Engineer: The target is the Arabidopsis thaliana DNA-binding protein RAV1: GSSGSSGRSAEALFEKAVTPSDVGKLNRLVIPKHHAEKHFPLPSSNVSVKGVLLNFEDVNGKVWRFRYSYWNSSQSYVLTKGWSRFVKEKNLRAGDVVSFSRSNGQDQQLYIGWKSRSGSDLDASGPSSG

The starting design is a 93-residue minibinder: EPPLTPQQARDKAERRRRVMPLYRAQARALRRAKRAKARGDRARVRALLRRYRRLERRANAIIENAKHVPEEEGEKYAPIQNGLEGEYRKILQ

Backbone model:
């Protein structure tokens, strides 16, 4: 597995262990309602339904744009548009943990990290000499 | 996202034909479970919620076993699944 996080000064917002549906072919991450309302408030019901684009920077400096919206049918907040690309690039699997944080600086930059549950020994080319 | 090939478009149409009836059956199971709960029939509620989960697994298998699911197709199914799960959780309350 792998792990990615920012080393910049940032406030941790929350973490989520992703479910099978979060990493499947539905192209959406469900954000727990209390975390969404606390950290990513949406200004109105019309804006909430259309969604807004949020930019998250990963540990490698890559910026990920996701559509963040409220789905009335399930009364849930979701990241869509672009989420499946993040899942694929980071090889996220059910049970892995994604983390969200915000810069303490004036820019209020959002960050996204992840931690694999399977560990980091999948590329074991090093043990042959050491 | 690139345009679908003709085969991918046919596969998408076939998936929809298989998946949508399963979602409708899930909704029916939930409506029946809600009525059973109102009557206090706990055994029937449990049986209908087990049926809901079996139908969910069938629908998920069709989607997840597909070779290619366009982002837009997944985004059409996801609100339906989330809505069904929301109703399921209300019955458990």
């Amino acid at each position: 597995g792998s792990s990615g996080s920012s080393g910049r000064s940032a406030e941790a917002l929350f973490e989520k262990a992703v479910t099978p549906s979060d990493v499947g072919k539905l192209n959406r991450l469900v954000i727990p309602k209390h975390h969404a309302e606390k950290h990513f408030p949406l200004p109105s019901s019309n804006v909430s339904v259309k969604g807004v684009l949020l930019n998250f920077e990963d540990v490698n400096g890559k910026v990920w744009r996701f559509r963040y919206s409220y789905w009335n049918s399930s009364q849930s907040y979701v990241l869509t548009k672009g989420w499946s690309r993040f899942v694929k690039e980071k090889n996220l699997r059910a049970g892995d943990v994604v983390s969200f944080s915000r810069s303490n600086g004036q820019d209020q930059q959002l960050y996204i990290g992840w931690k694999s549950r399977s560990g980091s020994d999948l590329d074991a080319s090093g043990p042959s000499s050491g | 996202e690139p345009p679908l090939t003709p085969q991918q478009a046919r596969d998408k149409a076939e998936r929809r034909r298989r998946v949508m009836p399963l979602y409708r059956a899930q909704a029916r199971a939930l409506r029946r479970a809600k009525r059973a709960k109102a009557r206090g029939d706990r055994a029937r509620v449990r049986a209908l919620l087990r049926r809901y989960r079996r139908l969910e697994r069938r629908a998920n298998a069709i989607i997840e076993n597909a070779k290619h699911v366009p982002e837009e197709e997944g985004e059409k199914y996801a609100p339906i699944q989330n809505g069904l799960e929301g109703e399921y959780r209300k019955i458990l309350q």

Where do they meet?

Analyst: Mainly at the target's Gly24 to Arg28 loop and Trp71 on a strand. The binder's second helix and following loop meet Lys25, while its third helix lies along Leu26, Asn27 and Trp71. All structures and outcomes here are computed, not measured.

Engineer: The first trial changes the binder's Ala66 to Tyr, Val69 to Glu and Glu75 to His. What happens?

Analyst: It scores below the starting design. The pose shifts: positions 66 and 69 leave the target's Lys25, Glu69 pairs with its Lys62, and His75 trades Asn27 for Leu53 and Arg65.

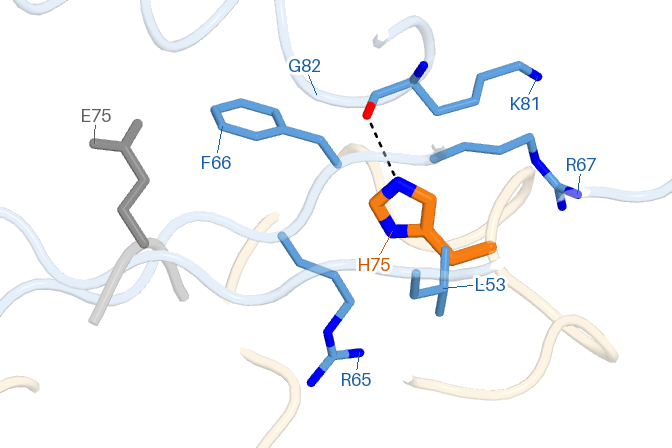
Glu75 to His near the target's Leu53, Arg65 and Lys81, with the old binder laid onto the new pose (old side chain gray, new orange, target blue). Here and below, any dashes link polar atoms that lie close in one sampled model; the text goes by what most predictions agree on, which may be fewer bonds.

Engineer: What about Glu75 to Ile, Tyr77 to Met and Ala78 to Met?

Analyst: Predicted binding is far weaker, with no reliable pose. Isoleucine cannot replace glutamate's hydrogen bonds to the target's Asn27 and Lys81 backbone, though any of these changes could be responsible.

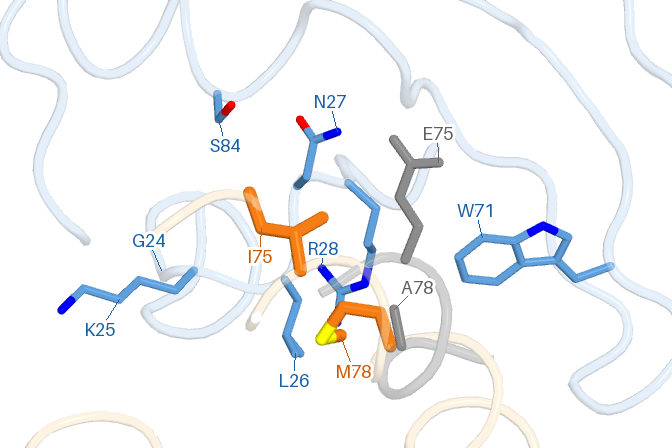
Glu75 to Ile and Ala78 to Met, laid onto the earlier pose, near the target's Asn27 and Trp71.

Engineer: Glu71 to Asn, Ala78 to Glu and Gln81 to Leu?

Analyst: This scores far below the start, and placement is uncertain. Glu71 normally hydrogen-bonds to the target's Ser84, while Ala78 rests against its Leu26 and Trp71, where a charge may be unwelcome.

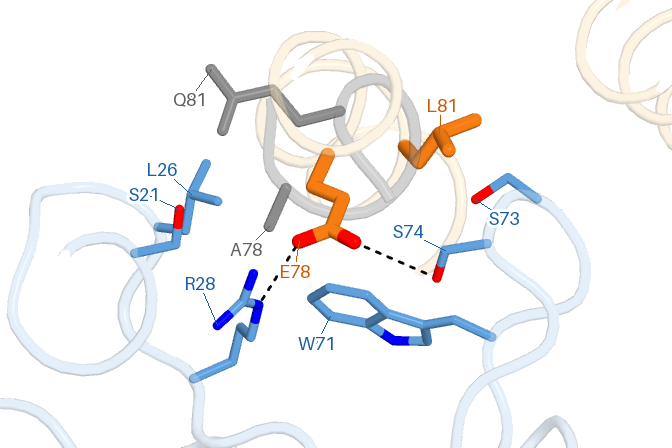
Ala78 to Glu and Gln81 to Leu near the target's Leu26 and Trp71.

Engineer: Glu64 to Arg, Ala78 to Glu and Pro79 to Asn?

Analyst: They are predicted to diminish binding sharply, leaving no dependable pose. Besides repeating the charge at 78, they put a positive residue beside the target's Lys25 and remove proline's packing on its Trp71.

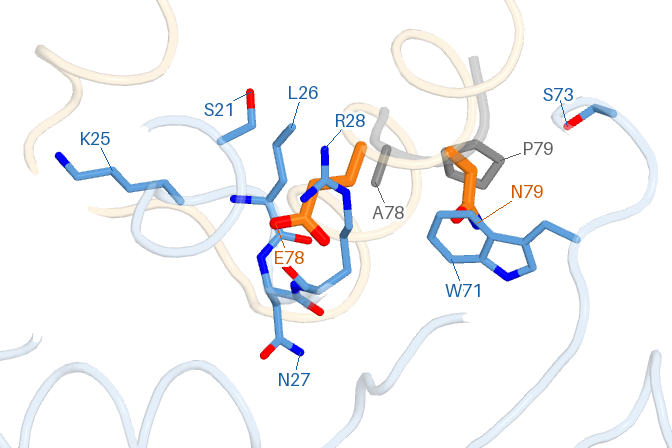
Ala78 to Glu and Pro79 to Asn, laid onto the earlier pose, near the target's Leu26 and Trp71.

Engineer: Gly74 to Gln, Glu75 to Gln and Tyr77 to Glu?

Analyst: The variant scores far below the start and cannot be placed confidently. Gly74 skims the target's Lys25 and Leu26, so a side chain might crowd that loop; position 75 also loses its charge.

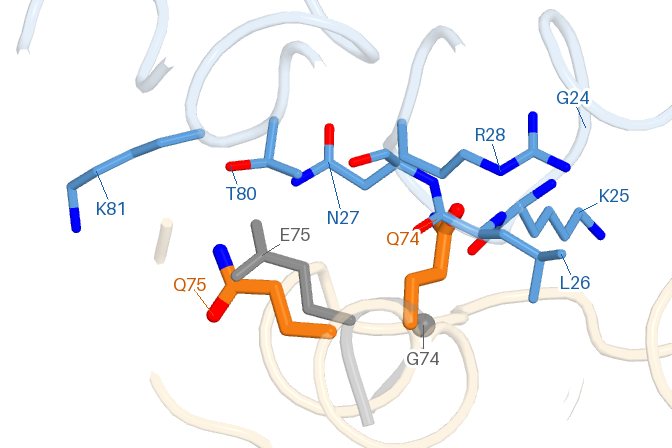
Gly74 to Gln and Glu75 to Gln, laid onto the earlier pose, beside the target's Lys25 to Asn27.

Engineer: Gln81 to Leu, Asn82 to Asp and Leu84 to Phe?

Analyst: This is predicted to bind far more tightly and becomes the incumbent. Leu81 packs against the target's Leu26, which glutamine only grazed. Asp82 turns a hydrogen bond with the target's Arg28 into a salt bridge. Phe84 makes no lasting contact. Nonpolar packing and charge pairing are both plausible causes, but neither is isolated.

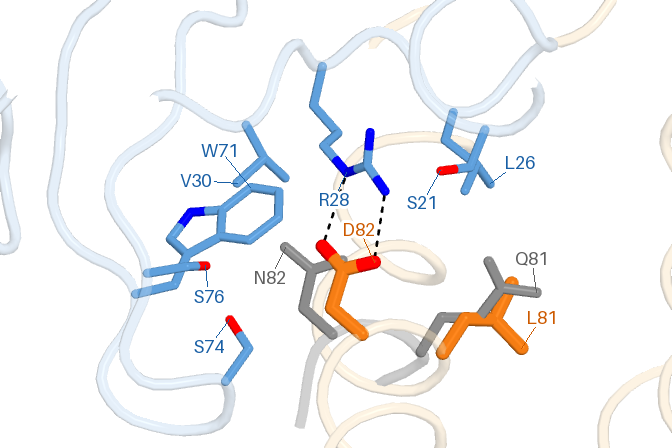
Gln81 to Leu and Asn82 to Asp near the target's Leu26 and Arg28.

Engineer: What does Ala78 to Met do alone?

Analyst: It scores below the incumbent. Methionine touches the same target residues, Leu26, Arg28 and Trp71, but the binder's Glu75 loses its hydrogen bonds to Asn27 and the Lys81 backbone, pairing with the target's Arg67 instead. Extra bulk probably nudges the helix.

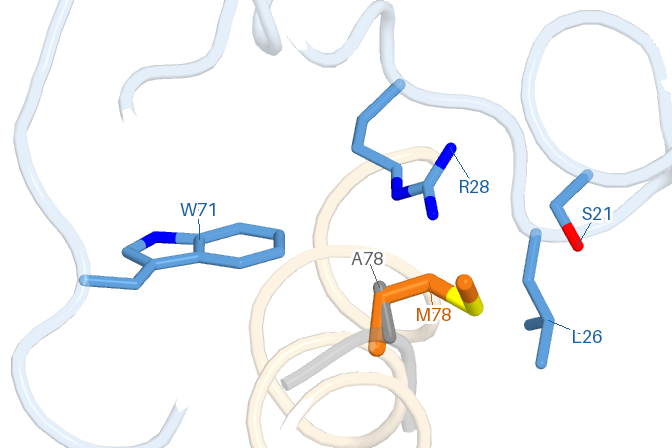
Ala78 to Met among the target's Leu26, Arg28 and Trp71.

Engineer: Glu64 to Gln, Glu75 to Lys and Pro79 to Val?

Analyst: The prediction is much weaker binding, without a trustworthy pose. Lys75 reverses a charge near the target's Lys81, and Gln64 removes one beside its Lys25, which may suit this basic surface poorly.

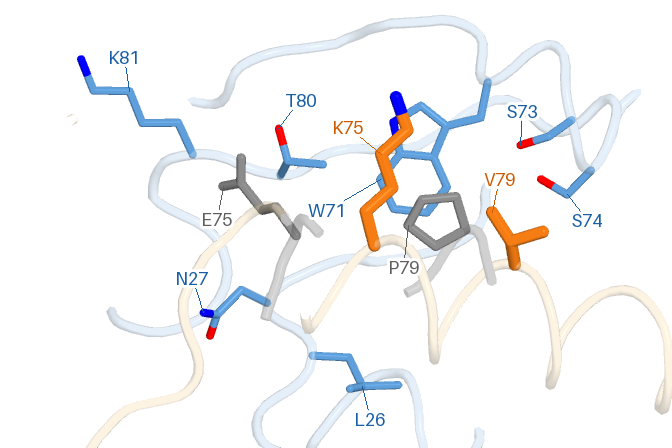
Glu75 to Lys and Pro79 to Val near the target's Asn27, Trp71 and Lys81.

Engineer: And Gly86 to Phe?

Analyst: It is predicted to boost binding, and is carried forward. Glycine had no steady partner, whereas the ring packs against the target's Ser74 and Gln75, apparently extending the interface along the third helix.

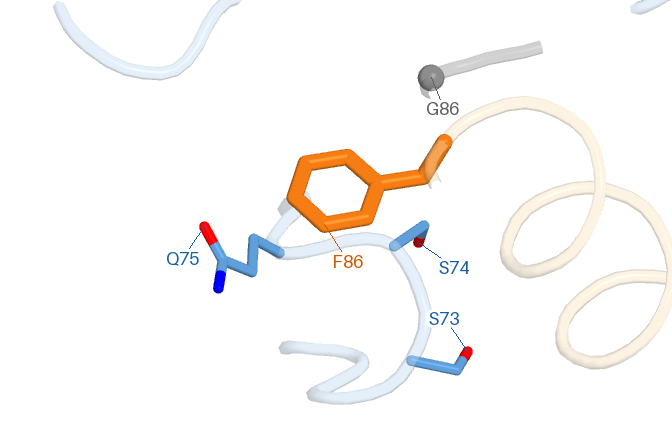
Gly86 to Phe beside the target's Ser73, Ser74 and Gln75.

Engineer: Pro79 to His, Asp82 to Trp and Gly83 to Ser?

Analyst: That scores far below the incumbent. His79 and Ser83 engage the target's Ser73, and Trp82 reaches its Val30, Trp71, Ser74 and Ser76. But the salt bridge to Arg28 disappears, and the new contacts seem not to compensate.

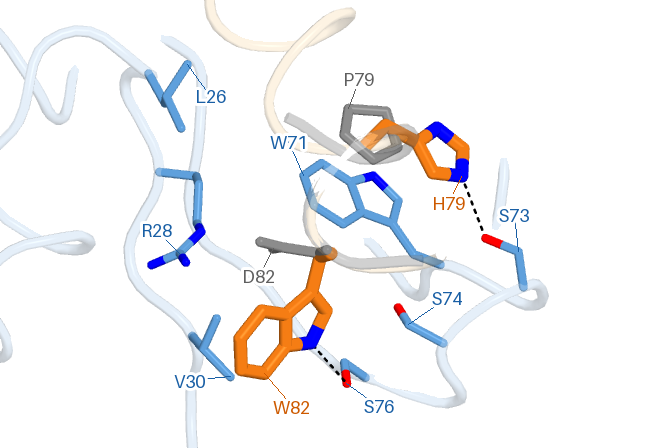
Pro79 to His and Asp82 to Trp near the target's Arg28, Trp71 and Ser73.

Engineer: Glu64 to Tyr, Glu75 to Asp and Phe86 to Ile?

Analyst: Binding is predicted to be far weaker, and no convincing pose emerges. Aspartate keeps the charge but may be too short for Glu75's hydrogen bonds to the target's Asn27 and Thr80. The ring at 86 goes too, clouding the cause.

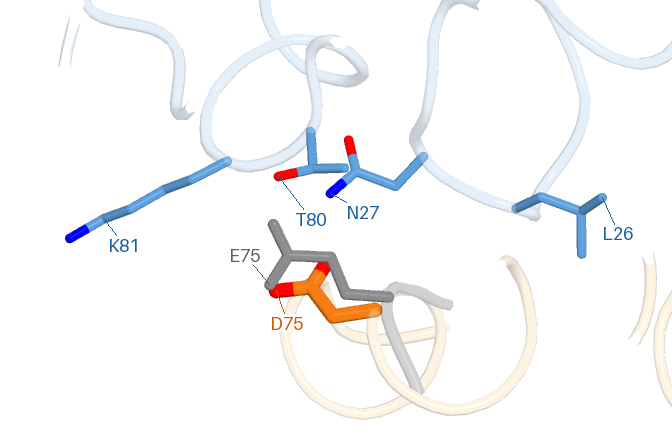
Glu75 to Asp, laid onto the earlier pose, near the target's Asn27, Thr80 and Lys81.

Engineer: Ala78 to Thr, Pro79 to Met and Phe86 to Leu?

Analyst: These score far below the incumbent. The binder's Thr78 and Leu81 lose the target's Leu26, Met79 leaves its Trp71, and Leu86 finds no steady partner. Much of the helix's packing comes undone.

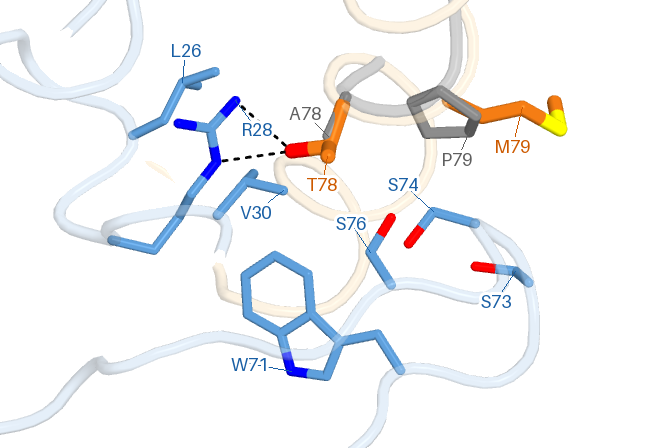
Ala78 to Thr and Pro79 to Met near the target's Leu26 and Trp71, with the old binder laid onto the new pose.

Engineer: Glu1 to Pro, Pro79 to Glu and Gly83 to Ala?

Analyst: Predicted binding is essentially unchanged, so the incumbent stays. Glu79 still packs on the target's Trp71, Ala83 settles against its Ser73, and position 1 loses only a glancing contact. Proline appears dispensable at 79.

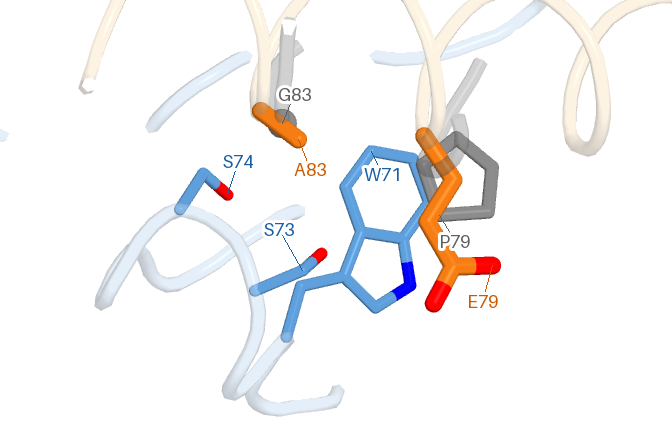
Pro79 to Glu and Gly83 to Ala near the target's Trp71 and Ser73.

Engineer: Ile63 to Val, Glu64 to Met and Ala78 to Pro?

Analyst: They are predicted to diminish binding greatly, with no credible pose. Positions 63 and 64 both hold the target's Lys25, and proline at 78 could distort the helix where it meets the target's Leu26 and Trp71.

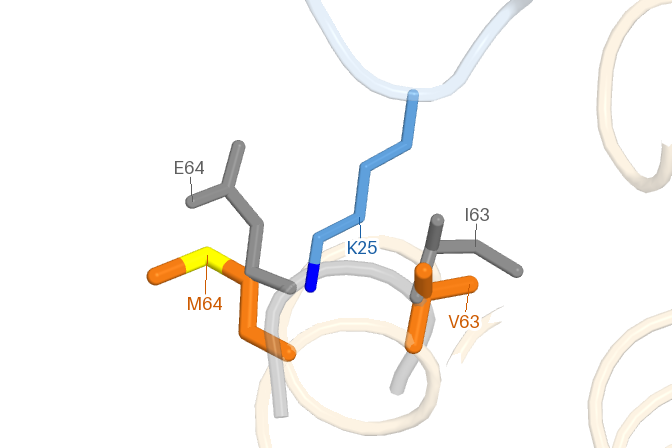
Ile63 to Val and Glu64 to Met, laid onto the earlier pose, by the target's Lys25.

Engineer: Glu71 to Leu, Gly74 to Tyr and Asp82 to Thr?

Analyst: The result scores far below the incumbent, its placement unresolved. It removes both acids that pair with the target's Arg85 and Arg28, and adds bulk beside its Leu26.

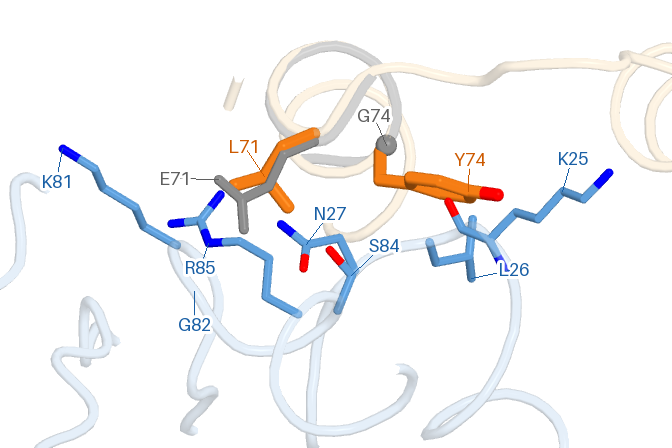
Glu71 to Leu and Gly74 to Tyr, laid onto the earlier pose, near the target's Leu26 and Arg85.

Engineer: Asp82 to Pro by itself?

Analyst: It is predicted to bind far more weakly, with no assured pose. Proline cannot pair with the target's Arg28 and may also kink the helix, so charge need not be the whole explanation.

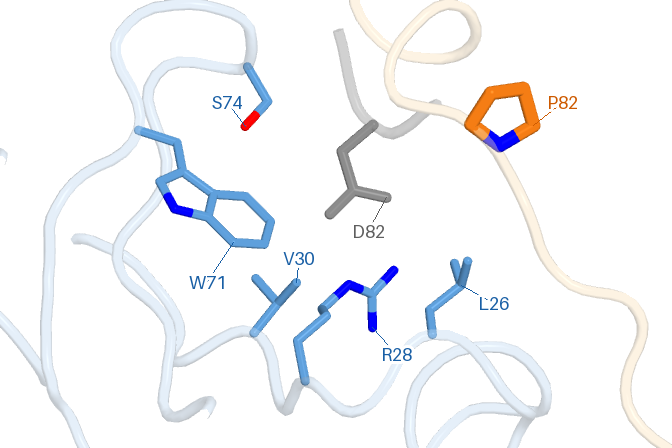
Asp82 to Pro, laid onto the earlier pose, near the target's Arg28 and Trp71.

Engineer: Glu71 to Ser?

Analyst: That alone scores far below the incumbent and leaves the pose uncertain. Glutamate packs on the target's Asn27 and Lys81, hydrogen-bonds to its Gly82 backbone and forms a salt bridge with Arg85. Serine probably lacks the necessary reach and charge.

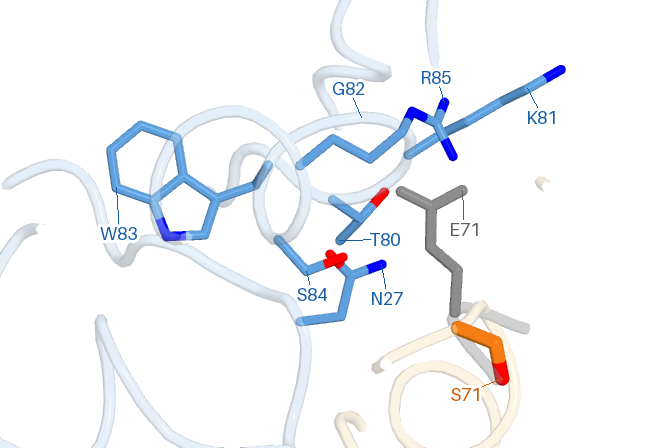
Glu71 to Ser, laid onto the earlier pose, near the target's Asn27, Gly82 and Arg85.

Engineer: Gln26 to Met, Lys34 to Arg and Pro79 to His?

Analyst: This is predicted to bind more tightly and becomes the incumbent. His79 keeps the packing on the target's Trp71, and the binder's Glu64 regains packing on Gly24 and Lys25. Met26 and Arg34, in the binder's first helix, have no steady target contact. The contacts do not show which change helps.

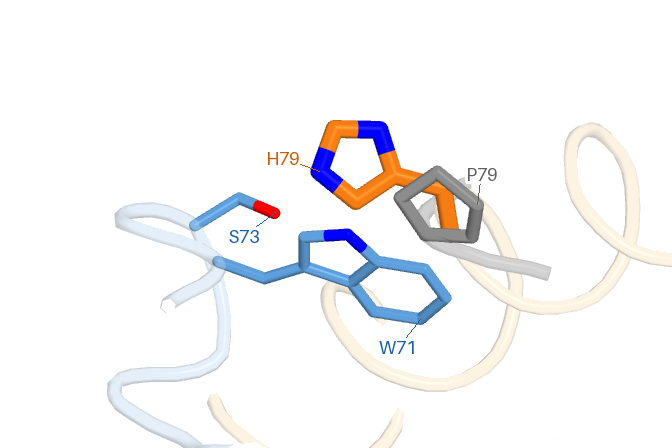
Pro79 to His beside the target's Trp71 and Ser73.

Engineer: Which design is best overall?

Analyst: That one, which scores far above the start with a confidently predicted interface. It carries Met26, Arg34, His79, Leu81, Asp82, Phe84 and Phe86: EPPLTPQQARDKAERRRRVMPLYRAMARALRRARRAKARGDRARVRALLRRYRRLERRANAIIENAKHVPEEEGEKYAHILDGFEFEYRKILQ

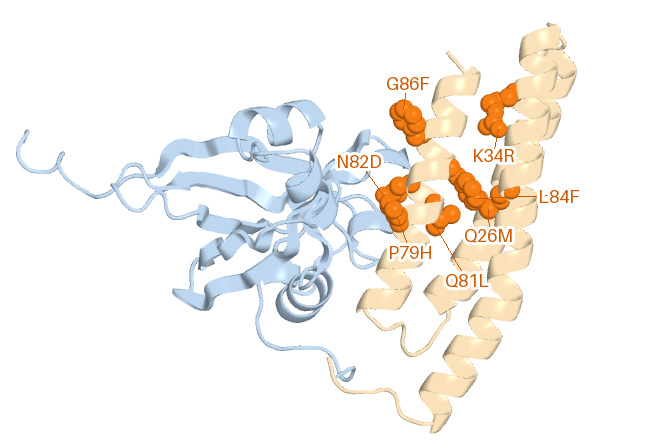
The final complex, with the target pale blue, the binder pale orange and changed side chains as orange spheres.

Engineer: So what does this target want?

Analyst: The predictions favor a helix with nonpolar packing flanked by acids. On the binder, that means a small Ala78 against the target's Leu26 and Trp71, Leu81 against Leu26, and Phe86 over Ser74 and Gln75. Asp82 pairs with the target's Arg28, and Glu71 reaches its Asn27 and the Ser84 and Arg85 region. Binder residues 64 to 69 hold the target's Lys25, largely through backbone hydrogen bonds. Position 79 accepts several side chains that pack on Trp71.

They disfavor bulk at 78, serine at 71 and proline at 82. Glu64, Gly74 and Glu75 also look worth keeping, though that evidence comes only from combined changes.